# Reshaping a minibinder against the ribonuclease P protein

The target is the ribonuclease P protein component from Bacillota.

Target sequence: MKNTQSLKLNRDFRRVYKSENAVGGYTVVYVRKNKYSFNRLGLTVNKSFGKAVKRNRVKRLIRESYRLMEQDIRTGYDFIIVARHRSAGKTLVQIQKDVYFTMKKLDLLVTPADIKDNNNEKTVNHID

Starting binder: DEDEDEESDRKEMLLRIRYTREQLIEIEKKVRKAGKNASEKDIKRFKRLIKNLYILMKDFLEAQ

Predicted starting complex, target first:
Amino acid sequence: MKNTQSLKLNRDFRRVYKSENAVGGYTVVYVRKNKYSFNRLGLTVNKSFGKAVKRNRVKRLIRESYRLMEQDIRTGYDFIIVARHRSAGKTLVQIQKDVYFTMKKLDLLVTPADIKDNNNEKTVNHID
Amino acid sequence: DEDEDEESDRKEMLLRIRYTREQLIEIEKKVRKAGKNASEKDIKRFKRLIKNLYILMKDFLEAQ
């Protein structure tokens, strides 16, 4: 990942859990504005989800889903993504779609307008 | 230790539910105080938090 570090400290996890969240079909996304120019990501899979192989698989799928869409995610945020039991047995495509739309509920995805503003703030004067 | 990990898991799930409940209480007060002047953003957040709390409670009960 290019713009995301691991969220490590228990107190940082608690701060993010205390902040905004949205529930998707397969995941829950928690988010808190941070003071950095980069994101931090924590992943949570409760023991009740299943045995270690199943927990490690869904954790890997969530991490890969985030990695594949990282450039679409706004920077300056701490995230925790929690696997719901309903994510068991799902594919990478299913998990990625769920994370994407769940982050969209939280207004955490860059828009085409954001991309244009970042790349060319003088577009009005330039076009034509 | 598995027993300690399971108790920690349950405690963390309950804390997350408590945090969402506290946020719901706060936004309910804000919307109620604003009345007809409540913003679309705040009303949307209020509705989202109701759904979030319900689903988090349901997930917790299913995990027991």

All structures and outcomes here are computed predictions, not experimental measurements.

## Both helices at the target surface

What happens when the binder's first helix receives D9I and Q23T?

Result: Predicted binding is far weaker. Binder Asp9 hydrogen-bonds to the backbone of target Lys47, and Gln23 to that of target Lys18 and Ser19. Isoleucine cannot make such a bond and threonine may be too short, but the mutant cannot be placed reliably, so the cause is uncertain.

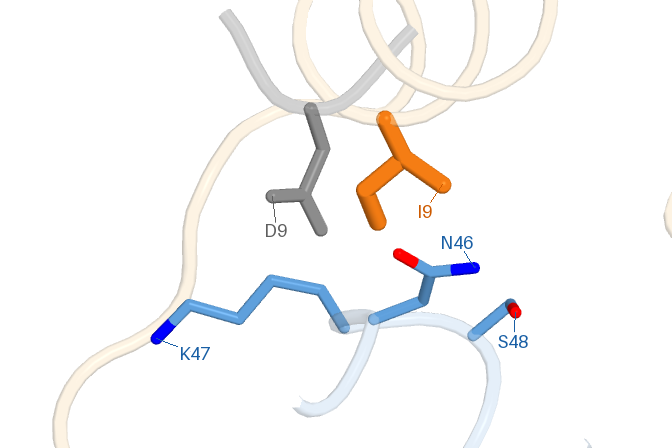
D9I near target Asn46, Lys47 and Ser48, with the old side chain gray, the new orange and target residues blue. Dashes in these pictures mark polar contacts in a single prediction; the description keeps to bonds found in a majority of the models.

How does D9P fare with Y19E?

Result: This is a large predicted loss, again without a dependable binding geometry. Proline may disturb the helix as well as remove Asp9's bond, while glutamate lacks the ring that binder Tyr19 rests against target Tyr17 and Lys18.

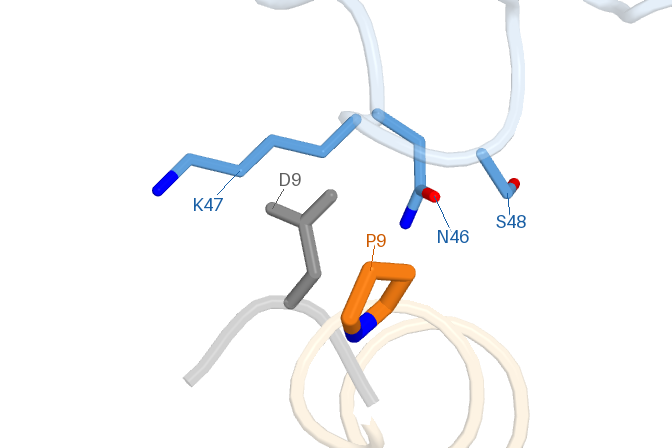
D9P beside target Asn46, Lys47 and Ser48.

What about Y19W with I55L on the second helix?

Result: Predicted affinity rises, and this mutant becomes the parent sequence. Binder Trp19 keeps the contacts with target Tyr17 and Lys18 and also reaches Arg14, while Leu55 meets target Val23 as isoleucine does. The broader ring plausibly explains the gain, though the changes are not separated.

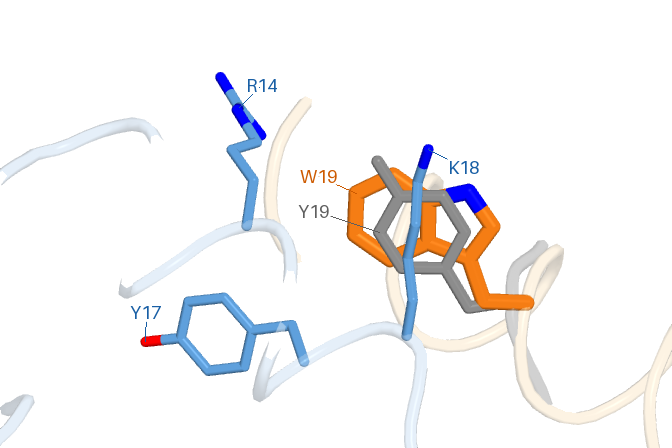
Y19W with target Arg14, Tyr17 and Lys18.

What do Q23L and R48H do together?

Result: Predicted binding is about the same, so the parent sequence stays. Binder Leu23 gives up glutamine's hydrogen bonds. His48 retains contact with target Asn21 and Ala22 but loses arginine's salt bridge to target Glu20. These losses do not explain the level outcome.

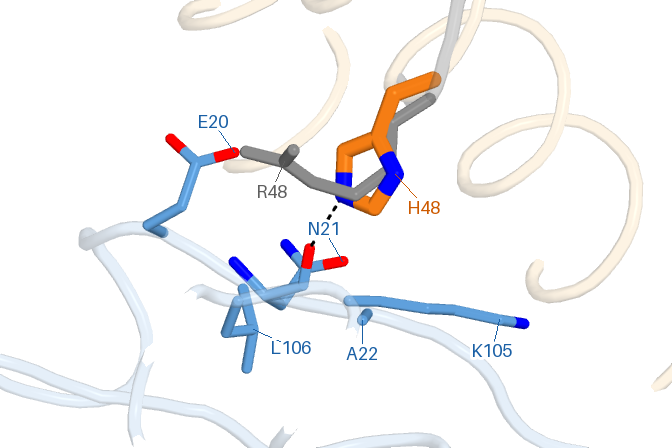
R48H among target Glu20, Asn21, Ala22, Lys105 and Leu106.

And if Q23L is paired with A63M, near the end of the second helix?

Result: The calculation favors this mutant, and both changes join the parent sequence. Binder Leu23 only grazes target residues Lys18 to Asn21, and Met63, like alanine, just brushes target Ser48. Elsewhere, binder Asp9 gains a hydrogen bond to that serine's backbone, while binder Asn52 and Leu56 lose some packing. The contacts offer no clear explanation.

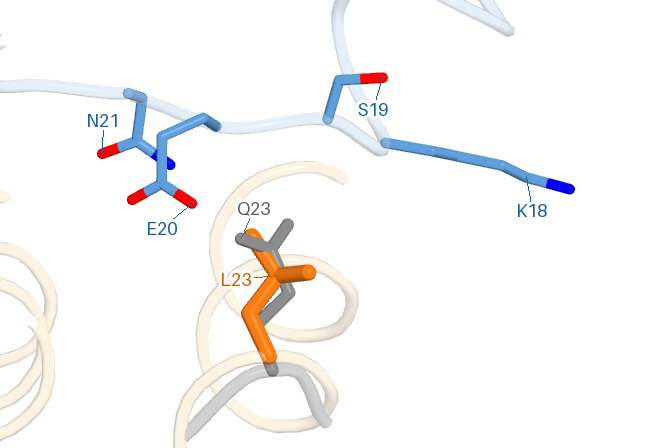
Q23L alongside target Lys18, Ser19, Glu20 and Asn21.

How does the first helix respond to D5Q and R16L?

Result: Predicted affinity falls sharply. Binder Gln5 still lies against target Lys47 but lacks aspartate's salt bridge. Leu16 touches target Tyr17, yet loses arginine's hydrogen bond to it and the contact with target Tyr30. Packing alone seems a poor substitute for these polar interactions, although either change could dominate.

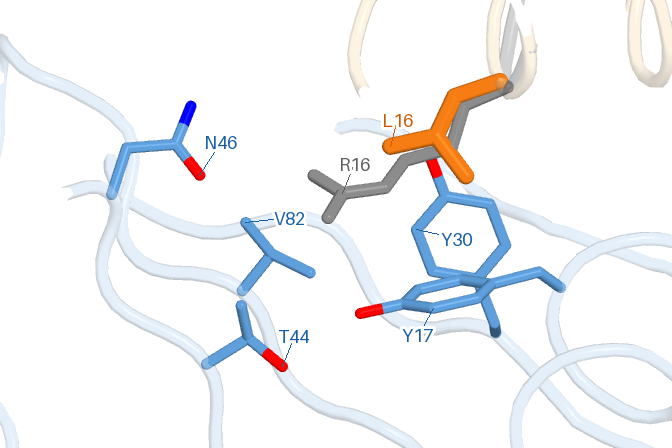
R16L facing target Tyr17, Tyr30 and their neighbors.

## Positions away from the target

What follows from D3E and E28K?

Result: Predicted affinity holds roughly steady, and neither change is kept. Neither binder position makes lasting contact with the target before or after, which may be why even a charge reversal is tolerated.

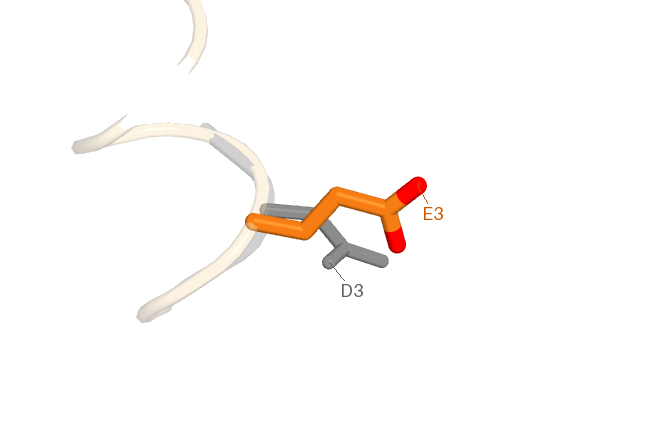
D3E, with no target residue near enough to draw.

How do K33R, in the first helix, and Q64N, at the binder's tip, compare with the parent sequence?

Result: The calculation has no real preference, so the parent sequence stands. Both changes preserve side-chain character at positions that do not engage the target. Binder Leu56 regains contact with target Val28, without evident benefit.

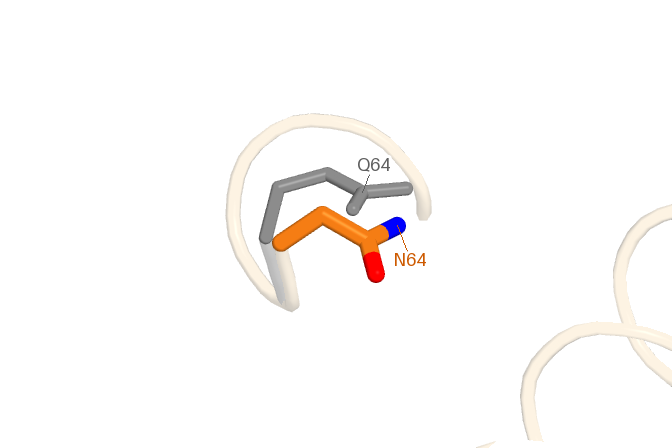
Q64N, with no target residue in drawing range.

## The middle of the binding face

What is the effect of W19Y with D59Y?

Result: The pair is strongly disfavored by the calculation. Restoring binder Tyr19 drops the contact with target Arg14. On the second helix, Tyr59 hydrogen-bonds to target Asn46 and the Ala83 backbone and leans on target Arg84 and His85, but aspartate's salt bridge to Arg84 disappears. The new contacts apparently cannot repay what is lost.

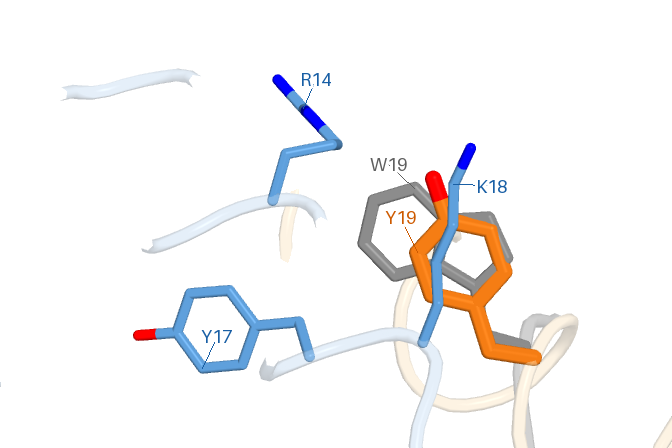
W19Y with target Arg14, Tyr17 and Lys18.

What if D59Y comes with N52T instead?

Result: A large predicted loss follows. Binder Asn52 hydrogen-bonds to the backbone of target Asn21 and Val23, whereas Thr52 keeps only the bond to the Asn21 side chain. The salt bridge to target Arg84 goes again, and binder Asp9 loses its hold on target Asn46 to Ser48. Both Tyr59 mutants fare poorly, suggesting that the charge matters, though neither isolates it.

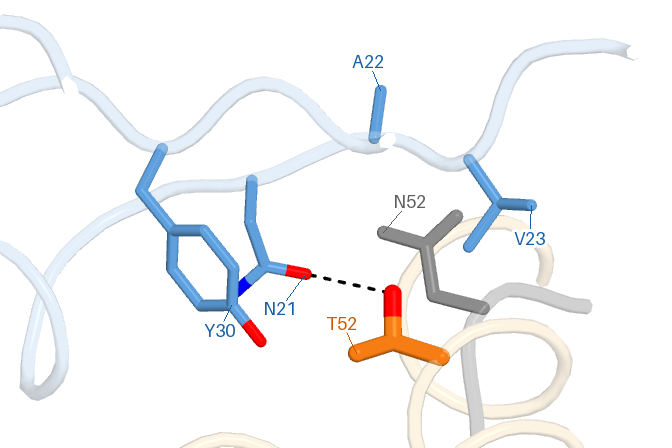
N52T near target Asn21, Ala22, Val23 and Tyr30.

Where do R16Q and N52V lead?

Result: Binding is predicted to be much weaker. Binder Gln16 stays against target Tyr17 and Tyr30, with the hydrogen bond moving from the former to the latter. Val52 covers target Asn21, Ala22 and Val23 but forms none of asparagine's hydrogen bonds. This stretch of backbone probably suits an amide, though losing Arg16 may also contribute.

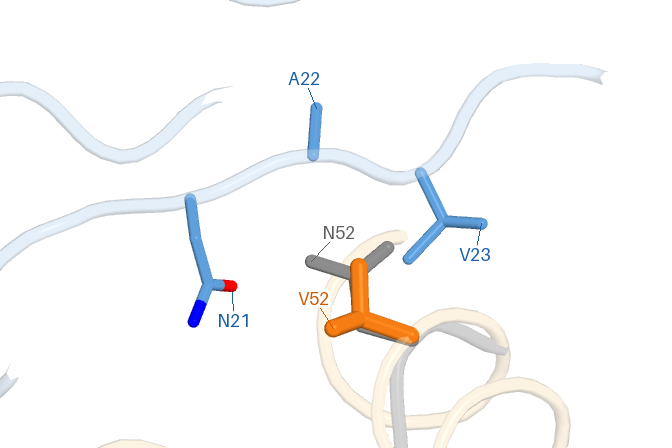
N52V against target Asn21, Ala22 and Val23.

## Along the first helix

What comes of D3K with K33R?

Result: There is no appreciable predicted gain or loss, and the parent sequence is retained. Old and new side chains alike lack a stable target partner, consistent with binder position 3 accepting either charge.

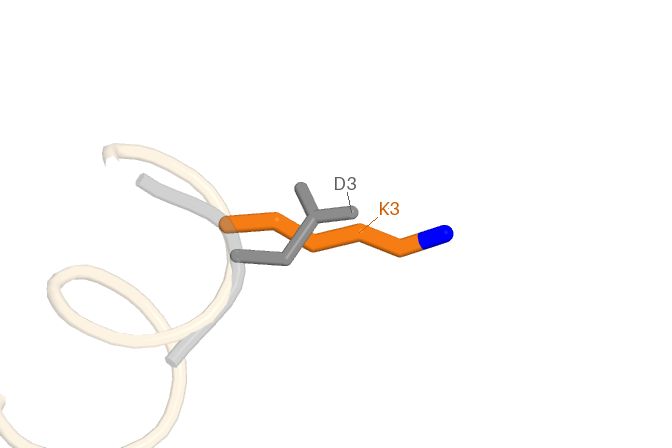
D3K, with no target residue close enough to show.

How do M13L and L15K perform?

Result: Predicted binding is essentially unchanged, and neither is carried forward. Binder Met13 only skims target Asn46, so leucine probably has little to lose by leaving it. Position 15 has no persistent target contact as leucine or lysine.

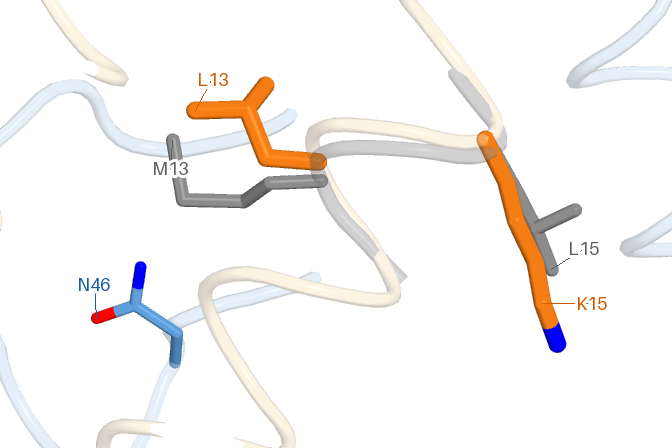
M13L and L15K, shown with target Asn46.

What happens when R16Q accompanies W19N?

Result: Predicted affinity falls steeply. Binder Gln16 again hydrogen-bonds to target Tyr30 instead of Tyr17. The small Asn19 reaches only target Lys18, giving up Arg14 and Tyr17. Both changes thus take an interaction from target Tyr17, which may be an important anchor.

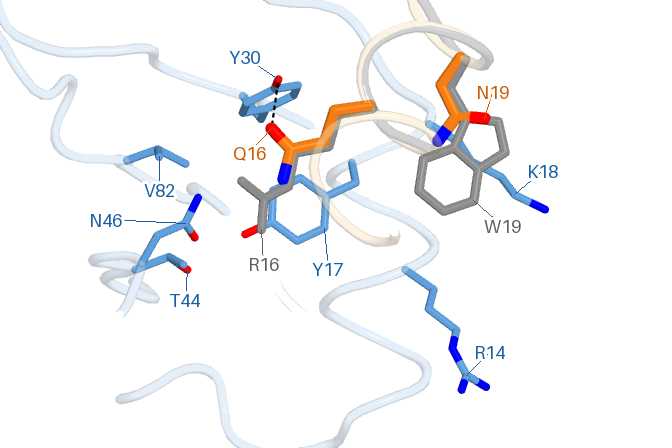
R16Q and W19N near target Arg14, Tyr17, Lys18 and Tyr30.

What does the calculation make of E12V and T20L?

Result: It strongly disfavors them. Valine removes only binder Glu12's faint contact with target Asn46. Leu20, however, cannot reproduce threonine's hydrogen bond to target Asn21, and binder Arg16 slips off target Tyr30. Position 20 is the likelier cause, although this pair cannot establish that.

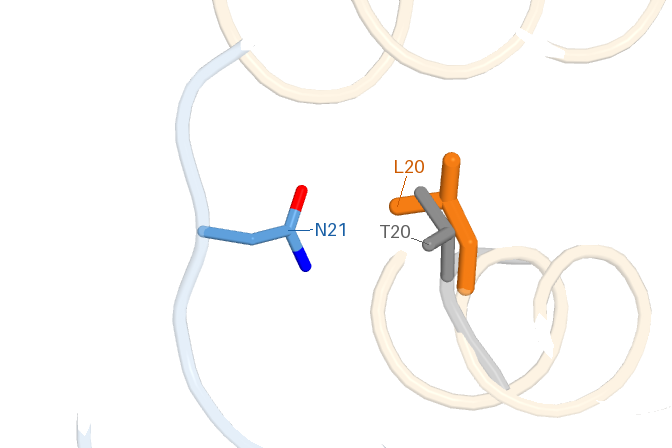
T20L beside target Asn21.

How about T20Y together with L23D?

Result: Predicted binding is far weaker, and no trustworthy arrangement of the complex emerges. Tyrosine may be too bulky where binder Thr20 meets target Asn21, and Asp23 might be repelled by target Glu20, but both ideas are conjecture.

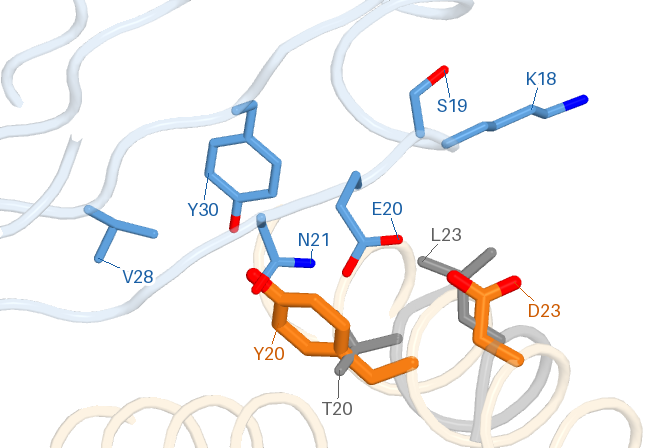
L23D and T20Y laid onto the parent sequence's pose, near target Lys18 to Asn21, Val28 and Tyr30.

## The whole interface

The best design carries Y19W, Q23L, I55L and A63M, and its predicted binding is far stronger than that of the starting binder.

Final binder: DEDEDEESDRKEMLLRIRWTRELLIEIEKKVRKAGKNASEKDIKRFKRLIKNLYLLMKDFLEMQ

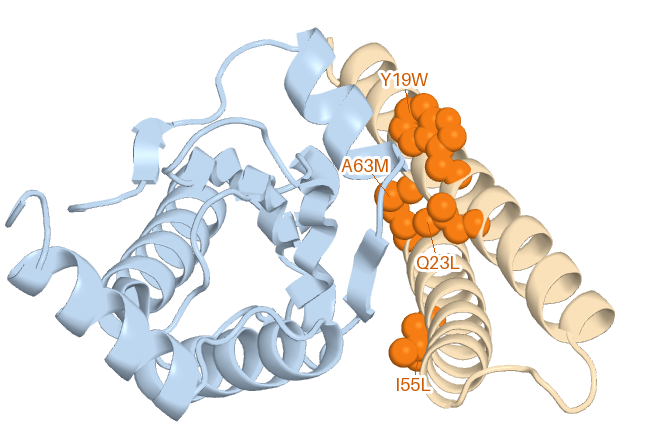
The final complex, with the target pale blue, the binder pale orange and side chains that differ from the start as orange spheres.

On the binder's first helix, the predictions favor aspartates at 5 and 9, one pairing with target Lys47 and the other accepting hydrogen bonds from the backbone of target Lys47 and Ser48. They also favor a long arginine at 16 against target Tyr17 and Tyr30, a broad aromatic ring at 19 across target Arg14, Tyr17 and Lys18, and a small hydroxyl side chain at 20 for target Asn21.

On the second helix, the favored pattern is an amide at 52 for the backbone of target Asn21 and Val23, aliphatic side chains at 55 and 56 over that valine, and an acid at 59 opposite target Arg84. Binder Arg45 and Arg48 pair with target Glu20, although one mutant tolerates losing the Arg48 bridge.

Because changes come in pairs, these individual preferences are inferences. Overall, the predictions tolerate the changes away from the interface, but argue against shrinking the ring at 19 or exchanging the polar anchors at 5, 9, 16, 20, 52 and 59 for side chains that are greasier, bulkier or stripped of their charge.